A helical minibinder against a dinitrogenase iron-molybdenum cofactor biosynthesis protein

The surface covered by the binder is a helical patch on a dinitrogenase iron-molybdenum cofactor biosynthesis protein from Desulfovibrionaceae. Aromatic and aliphatic side chains lie there among charged ones, and a 91-residue minibinder meets them with its second and third helices. All structures and outcomes described here come from computational prediction, judged at the interface, and none is measured.

Target sequence: MQQRILIPILDNEIAPRFDLATDVLIISLVWVDGKIVDREDKVVVLDHPSPEAVCRLVIVHTVNTVICGGIEGEYYDFLVWKGAEVIDDVVGSTADAMSVLLAGELESGMILQRGDSW

Starting binder: GPEQEARMRELVEAIEATKAEIFGLVDEGDPANMDRLEPLANRALALGLQLFIAAGSNPTEEQKRIIDENFREVLESLAKYEALKAEIEAQ

Predicted starting complex, target first:
């Protein structure tokens, strides 16, 4: 079973604004018997900020979950309409967000503790 | 309203035109067309998103049908582009 997570980023952090990010992290996970057996991380770099291009990546890569910072309502509604779970208003590193997501605990509005061992 | 419906019609026409342009370039079979195709693929998705937004938060059933039908056209356009892209990257 494949699971794909998309995160607009700034360096190692979730980008504060969905619409201003130029780097997009896509994490592909392969699950077998309830365990992750493969993980591939890919960063897509946009020539300029484009929430439309980010939405295209969600569609094209069949993304299941979007983790982001602030997102305007029309993009949120569009992504949900296309079947993605959107976990928005998250502050923290991508590593912390993934750890909390995989524990089944990530929710919109969370401010994640900074990882001292980043 | 009449202004909303006019905007939606314009977007529907643009989606159709963009699909035709994408399909035409892919059917030429020239890998050099990839530079022209990527902006068109982004445009197709942007038009579909604009159509969704134009209908607003409480679309009528007819407007929902228009959105669904035309987003299918957008997905066909993206699929056509992505298929060629995947073939090129596999080389």
């Amino acid at each position: 079973m494949q699971q794909r997570i998309l995160i607009p980023i700034l360096d190692n952090e979730i980008a504060p604004r969905f619409d201003l990010a130029t780097d997009v992290l896509i994490i592909s996970l392969v699950w077998v018997d309830g365990k992750i057996v493969d993980r591939e991380d890919k960063v897509v770099v946009l020539d300029h900020p484009s929430p439309e291009a980010v939405c295209r990546l969600v569609i094209v890569h069949t993304v299941n979950t979007v983790i982001c910072g602030g997102i305007e309502g029309e993009y949120y509604d569009f992504l949900v309409w296309k079947g993605a779970e959107v976990i928005d208003d998250v502050v923290g590193s991508t590593a912390d967000a993934m750890s909390v997501l995989l524990a089944g605990e990530l929710e919109s509005g969370m401010i994640l503790q900074r990882g001292d061992s980043w | 309203g009449p202004e909303q419906e006019a905007r939606m019609r314009e977007l529907v026409e643009a989606i159709e035109a963009t699909k035709a342009e994408i399909f035409g370039l892919v059917d030429e079979g020239d890998p050099a067309n990839m530079d022209r195709l990527e902006p068109l693929a982004n445009r197709a998705l942007a038009l579909g998103l604009q159509l969704f937004i134009a209908a607003g938060s409480n679309p009528t059933e007819e407007q929902k049908r228009i959105i669904d039908e035309n987003f299918r056209e957008v997905l066909e356009s993206l699929a056509k582009y992505e298929a060629l892209k995947a073939e090129i990257e596999a080389q």

On helix 2 of the binder, Asn42 and Leu45 meet target Arg56, while Leu49, Phe52 and Ile53 cover the region around target Glu74, Tyr75 and Phe78. On helix 3, Ile67 and Phe71 lie against target Trp81, and Glu82 pairs with target Arg56. Each variant is built on the current lead, initially this design, and compared with it.

The variant Asn42→Glu/Leu49→His ranks far worse and yields no reliable model of the complex. In the lead, Asn42 hydrogen-bonds to target Arg56, and Leu49 sits among target Glu52, Tyr75 and Phe78. A polar imidazole may be a poor substitute for leucine against those rings, but the two changes cannot be judged separately.

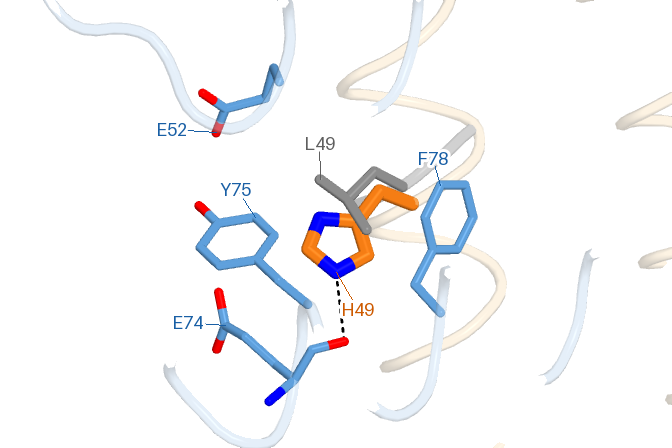
Leu49→His beside target Glu52, Glu74, Tyr75 and Phe78, with the old side chain in gray, the new one in orange and target residues in blue. These views use one predicted model apiece and draw its polar contacts as dashes; the text counts only contacts that most of the models share.

Asn42→Glu/Glu82→Trp also scores far below the lead, with no dependable placement of the binder. Both changes affect partners of target Arg56, and tryptophan cannot form the salt bridge that Glu82 makes. Glu42 is common to both variants so far, which makes it suspect without establishing it as the cause.

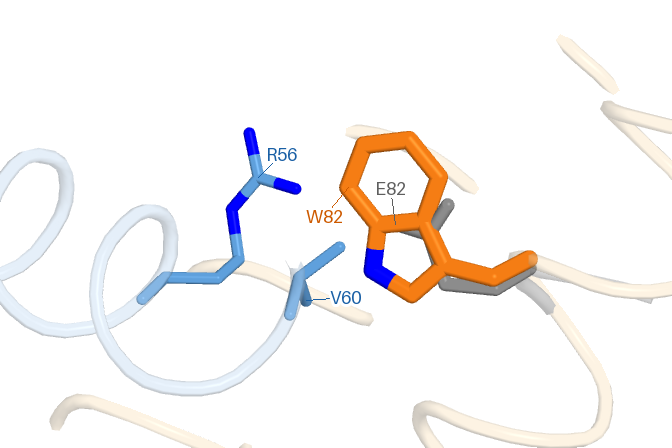
Glu82→Trp near target Arg56 and Val60, with the variant laid onto the earlier design's pose.

Leu45→Phe/Ile53→Arg ranks about level with the lead and is not kept. Where Leu45 touches target Arg56, the larger Phe45 also reaches Cys55, Ile59 and Phe78. Arg53 trades nonpolar contact with target Glu74 for a salt bridge, and binder Leu75 comes against target Ile59. The added contacts bring no net predicted benefit.

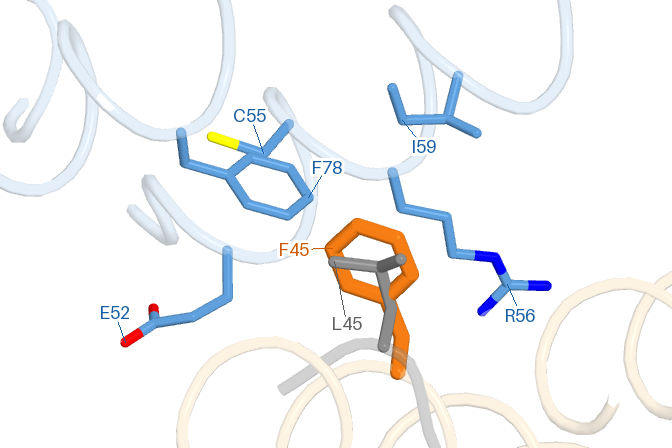
Leu45→Phe among target Glu52, Cys55, Arg56, Ile59 and Phe78.

Ala41→Ser/Glu82→Ser ranks better and becomes the current lead. Position 41, on helix 2, has no lasting contact with the target as either residue. Ser82 gives up both the salt bridge to target Arg56 and the contact with Val60. The contacts do not explain the gain, though they show that this ion pair is dispensable.

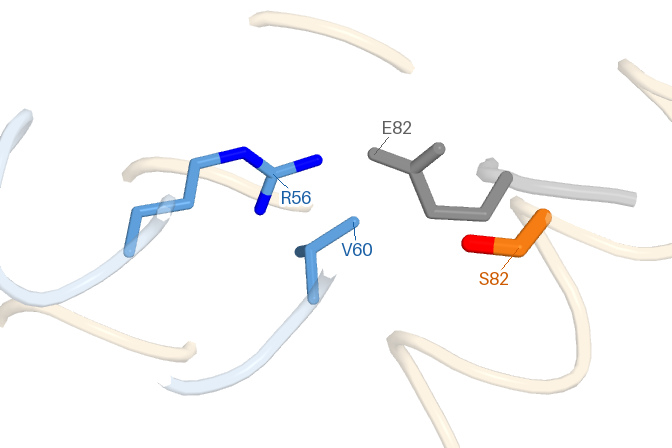
Glu82→Ser near target Arg56 and Val60.

For Ser41→Leu/Tyr81→Phe, the predicted effect is negative. Neither binder position engages the target steadily, before or after. Both changes remove a hydroxyl and make the side chain more hydrophobic, so an indirect effect on the binder's own helices is possible, but the interface offers no explanation.

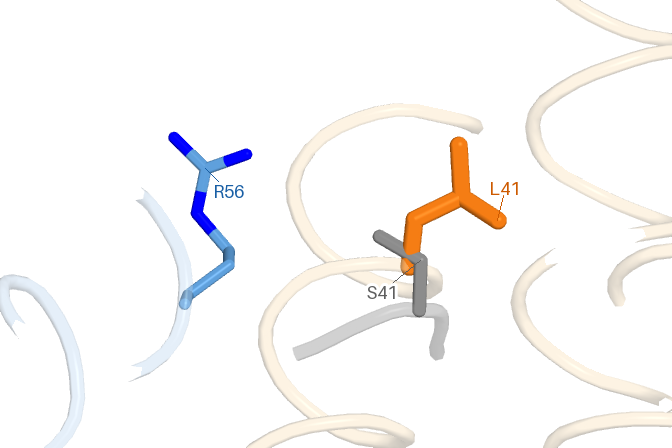
Ser41→Leu, with target Arg56.

Phe71→Trp/Leu78→Ile ranks far lower, and the complex can no longer be modelled with confidence. In the lead, Phe71 rests against target Phe78, Trp81 and Lys82, while binder Leu78 only grazes target Ile59. The larger indole may crowd its neighbours, although a contribution from the β-branched isoleucine in helix 3 cannot be excluded.

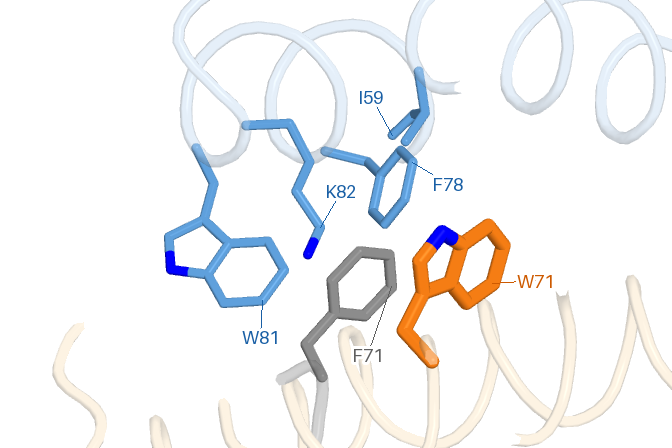
Phe71→Trp among target Ile59, Phe78, Trp81 and Lys82.

With Phe52→Ile/Leu75→Asp, the variant scores far below the lead and its binding position is uncertain. Phe52 lies across target Asp77, Phe78 and Trp81, a broad surface that isoleucine probably covers less well than a flat ring. The other change puts a charge where Leu75 lightly brushes target Ile59 and Lys82. Either could be costly.

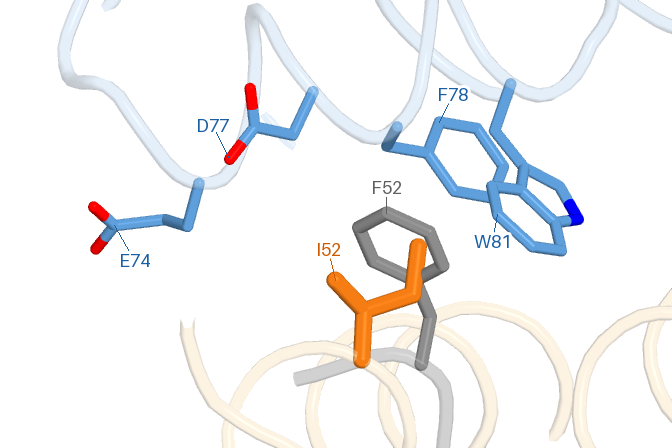
Phe52→Ile beside target Glu74, Asp77, Phe78 and Trp81.

Ile67→Arg/Leu78→Arg ranks far worse, again without a trustworthy arrangement of the two chains. Ile67 supplies a compact nonpolar contact to target Trp81, and Leu78 lies at the edge of target Ile59. The long, positive replacements may be unwelcome on a helix that faces target Lys82 and passes near Arg56.

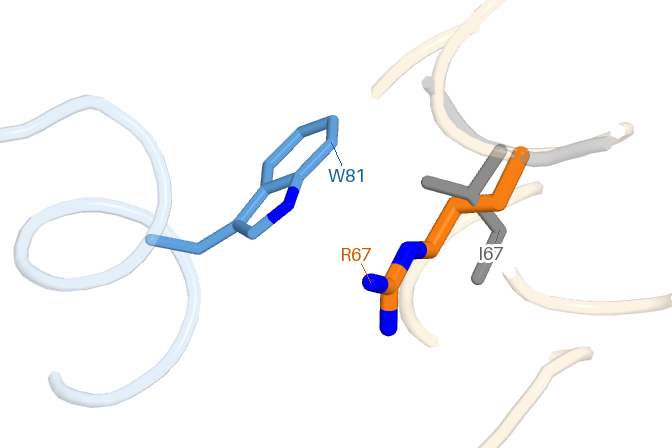
Ile67→Arg near target Trp81, with the variant laid onto the earlier design's pose.

The predicted effect of Phe52→Met/Phe71→Val is strongly negative, and no convincing complex emerges. In the lead, both phenylalanines touch target Phe78 and Trp81. Flexible methionine and small valine keep the nonpolar character, but may not reproduce the fit. Which loss matters more is unresolved.

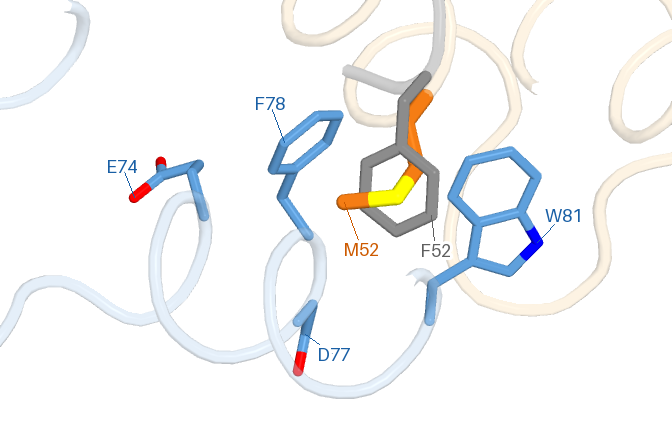
Phe52→Met beside target Glu74, Asp77, Phe78 and Trp81.

Leu75→Tyr/Leu78→Tyr ranks lower than the lead. Tyr75 loses the leucine's faint contacts with target Ile59 and Lys82, while Tyr78 settles against Val60 in place of a glancing touch on Ile59. Extra aromatic bulk on this stretch of helix 3 evidently does not produce a better overall fit.

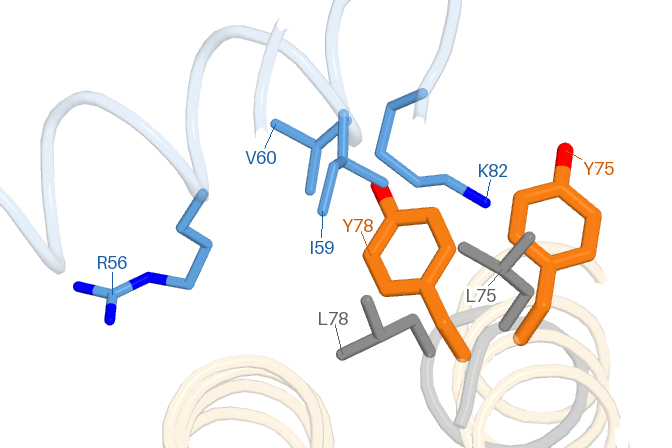
Leu75→Tyr/Leu78→Tyr near target Arg56, Ile59, Val60 and Lys82.

Ile67→Val/Phe71→Asp scores above the lead and replaces it. Val67 keeps the contact with target Trp81. Asp71 gives up the phenylalanine's contacts with target Phe78 and Trp81, lying instead against Ile59 and Lys82 and forming a salt bridge with the lysine. Binder Lys64 and Asp68 now reach target Trp81, and Asp68 also pairs with Lys82.

The smaller side chains plausibly let helix 3 settle differently, bringing acidic groups to the target's lysine. That would fit the earlier results at position 71, since neither tryptophan nor valine offers a charge, although the gain belongs to the pair of changes.

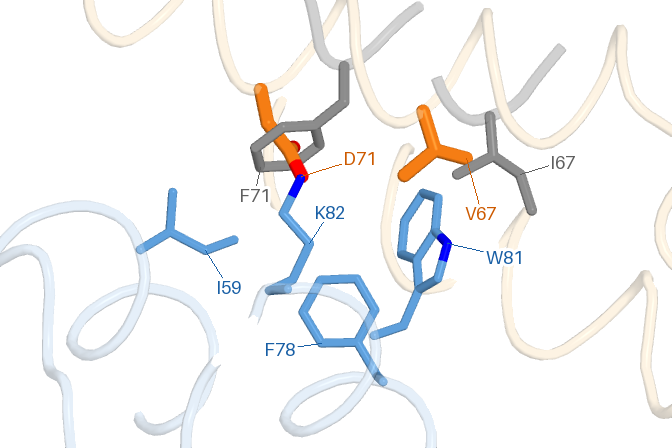
Ile67→Val/Phe71→Asp with target Ile59, Phe78, Trp81 and Lys82, the old binder laid onto the new pose.

With Phe52→Tyr/Leu75→Trp, the modelled interaction gets much weaker. Tyr52 retains the contacts with target Asp77, Phe78 and Trp81. Leu75, which in this lead rests on target Ile59 and Val60, becomes a tryptophan that leaves Ile59, touches Val60 and Thr62, and hydrogen-bonds to the Val60 backbone. Losing the aliphatic fit may outweigh that bond, or the tyrosine hydroxyl may be poorly accommodated.

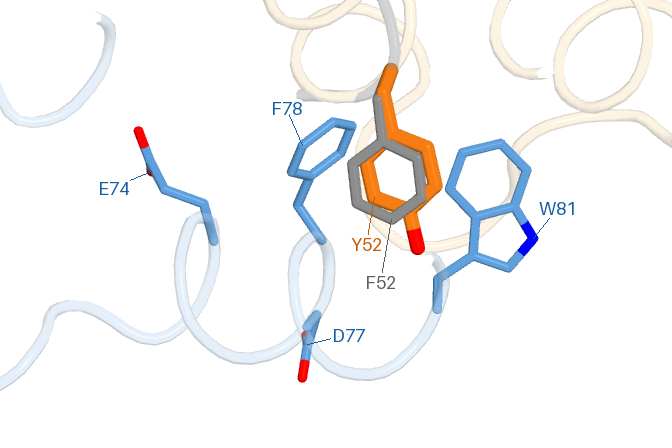
Phe52→Tyr beside target Glu74, Asp77, Phe78 and Trp81.

Gln50→Lys/Ile53→Lys ranks far lower. On helix 2, Gln50 hydrogen-bonds to target Glu52, whereas Lys50 finds no steady partner. Lys53 forms a salt bridge with target Glu74 but lacks the isoleucine's contact with Tyr75, and the hydrogen bond from binder Asn42 to target Arg56 disappears. Opposite charges seem not to compensate for these specific contacts.

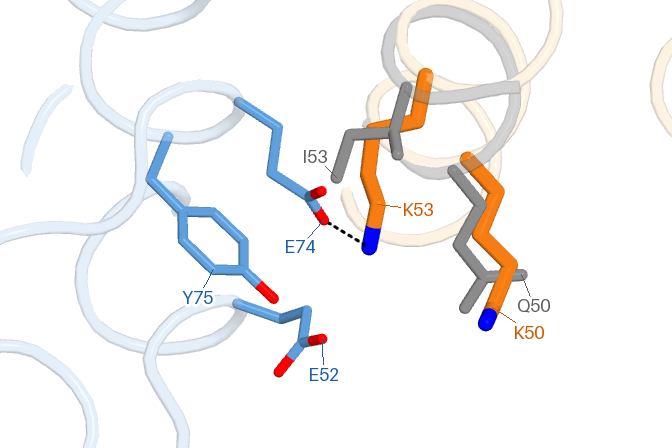
Gln50→Lys/Ile53→Lys facing target Glu52, Glu74 and Tyr75.

The single change Asn42→Asp leaves the ranking essentially unchanged, so Asn42 stays. Aspartate remains against target Arg56 and turns the hydrogen bond into a salt bridge, perhaps gaining little because a charge costs more to desolvate. Negative charge is therefore tolerated here, and the poor Glu42 variants may reflect the longer side chain or their accompanying changes.

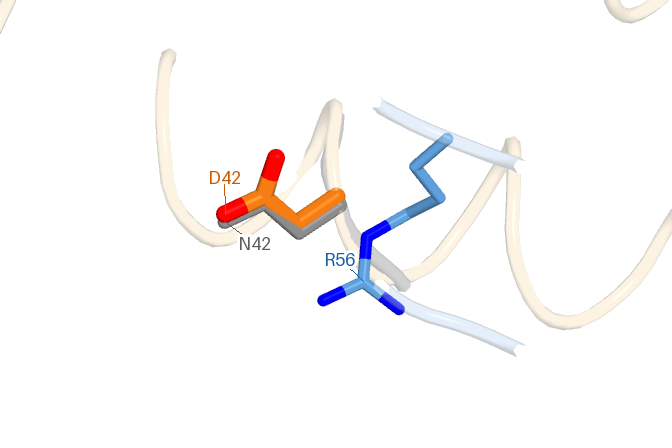
Asn42→Asp beside target Arg56.

Lys64→Gln ranks higher, and this variant becomes the current lead. Both side chains lie against target Trp81 from helix 3. Elsewhere, Ser57 in the binder's loop now touches and hydrogen-bonds to target Asp77, while Asp71 loses its packing against target Lys82 but keeps the salt bridge. The benefit of the shorter, neutral residue may come from a small adjustment that seats the neighbouring loop.

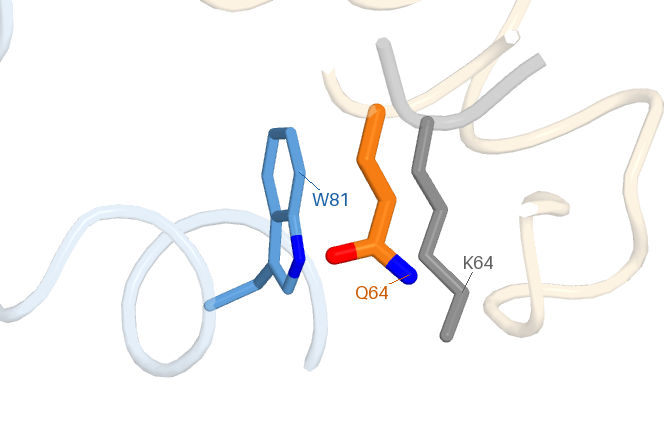
Lys64→Gln against target Trp81.

Leu45→Ala makes the modelled interaction much weaker. Alanine still touches target Arg56, but contacts farther along the binder are lost: the hydrogen bonds from Gln50 to target Glu52 and from Ser57 to target Asp77, and the contact of Ile53 with target Tyr75. As this is the only change, the bulk of the leucine appears to help position all of helix 2.

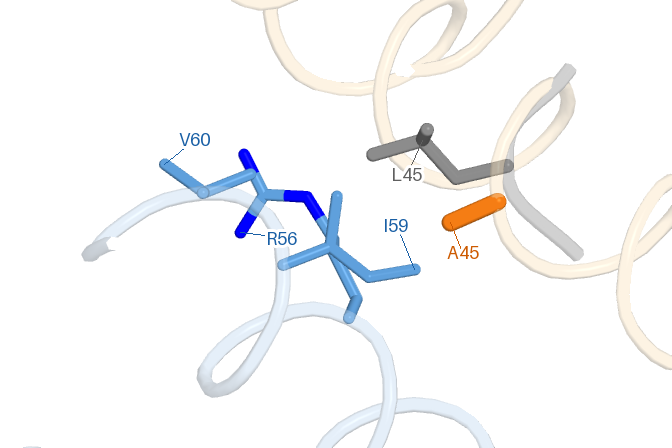
Leu45→Ala near target Arg56, Ile59 and Val60.

Leu45→Asn/Leu78→Val scores far below the lead. Asn45 stays against target Arg56, and binder position 78 has no regular contact as either leucine or valine. Asp71 gains target Trp81, but Gln50 loses its bond to target Glu52 and Ser57 parts from target Asp77. The resemblance to the alanine variant suggests that a small polar residue at 45 also fails to seat the helix.

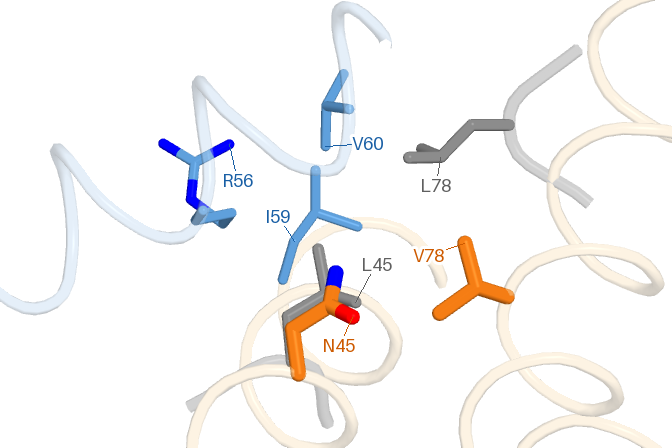
Leu45→Asn/Leu78→Val near target Arg56, Ile59 and Val60.

For Leu45→Gln/Gln50→Tyr, the predicted effect is strongly negative. Gln45 touches target Arg56, and Tyr50 keeps the hydrogen bond to target Glu52 while also lying against it. Asp71 again reaches target Trp81, but Ile53 leaves target Tyr75 and Ser57 leaves target Asp77. The recurring losses suggest that position 45 needs hydrophobic character as well as length, though the tyrosine may contribute.

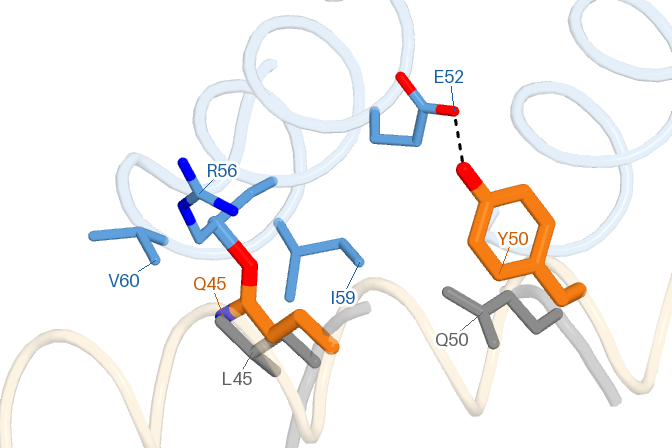
Leu45→Gln/Gln50→Tyr with target Glu52, Arg56, Ile59 and Val60.

Leu78→Val alone ranks about the same as the lead and is not adopted. Neither side chain maintains a contact with the target. This neutral result points to Leu45→Asn as the source of the large loss when the two changes are combined.

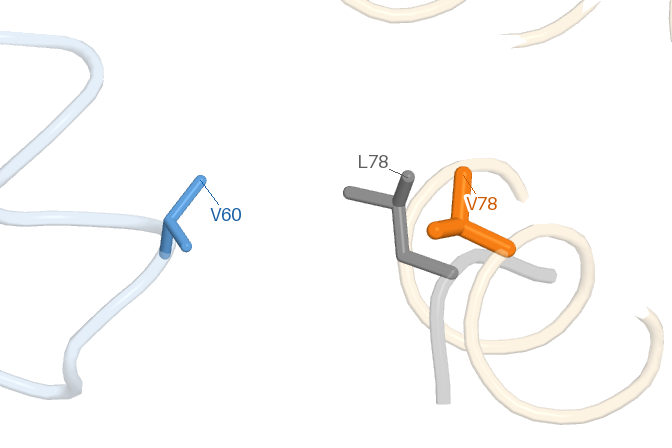
Leu78→Val near target Val60.

The best design overall carries Ala41→Ser/Lys64→Gln/Ile67→Val/Phe71→Asp/Glu82→Ser. It ranks far better than the starting design, and its interface is predicted with confidence.

Final binder: GPEQEARMRELVEAIEATKAEIFGLVDEGDPANMDRLEPLSNRALALGLQLFIAAGSNPTEEQQRIVDENDREVLESLAKYSALKAEIEAQ

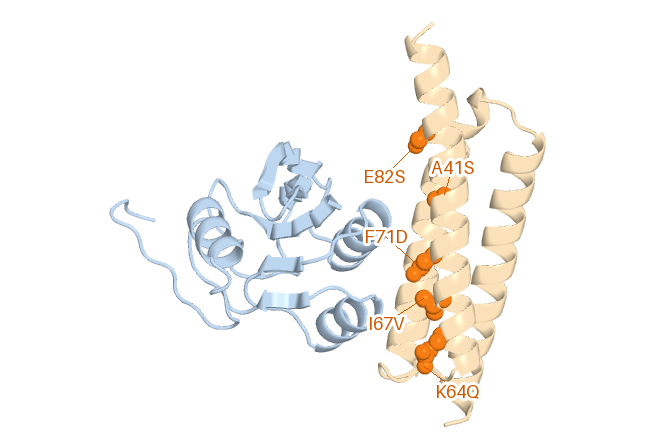
The whole final complex, with the target in pale blue, the binder in pale orange and the side chains that differ from the start as orange spheres.

For this target, the predictions favor a hydrophobic face on helix 2 with polar contacts at its edges. The clearest requirement is a large nonpolar residue at binder position 45, against target Arg56: leucine serves, and phenylalanine is tolerated in the one pairing tried. Leu49, Phe52 and Ile53 cover target Tyr75, Phe78 and Trp81 between them and are best retained, although they are tested only in paired changes. Around them, Asn42 or Asp42 meets target Arg56, Gln50 bonds to target Glu52, and Ser57 bonds to target Asp77.

On helix 3, the predictions favor neutral Gln64 and compact Val67 against target Trp81, acidic Asp68 and Asp71 facing target Lys82, and aliphatic Leu75 on target Ile59 and Val60. Binder position 78 accepts leucine or valine, and position 82 needs no salt bridge. They disfavor small or polar residues at 45 and, on the evidence of paired changes, replacement of Phe52, bulky aromatics or aspartate at 75, lysines at 50 and 53, and arginines at 67 and 78. A new salt bridge or hydrogen bond is not in itself a predicted gain, particularly when it displaces nonpolar packing or unsettles contacts elsewhere.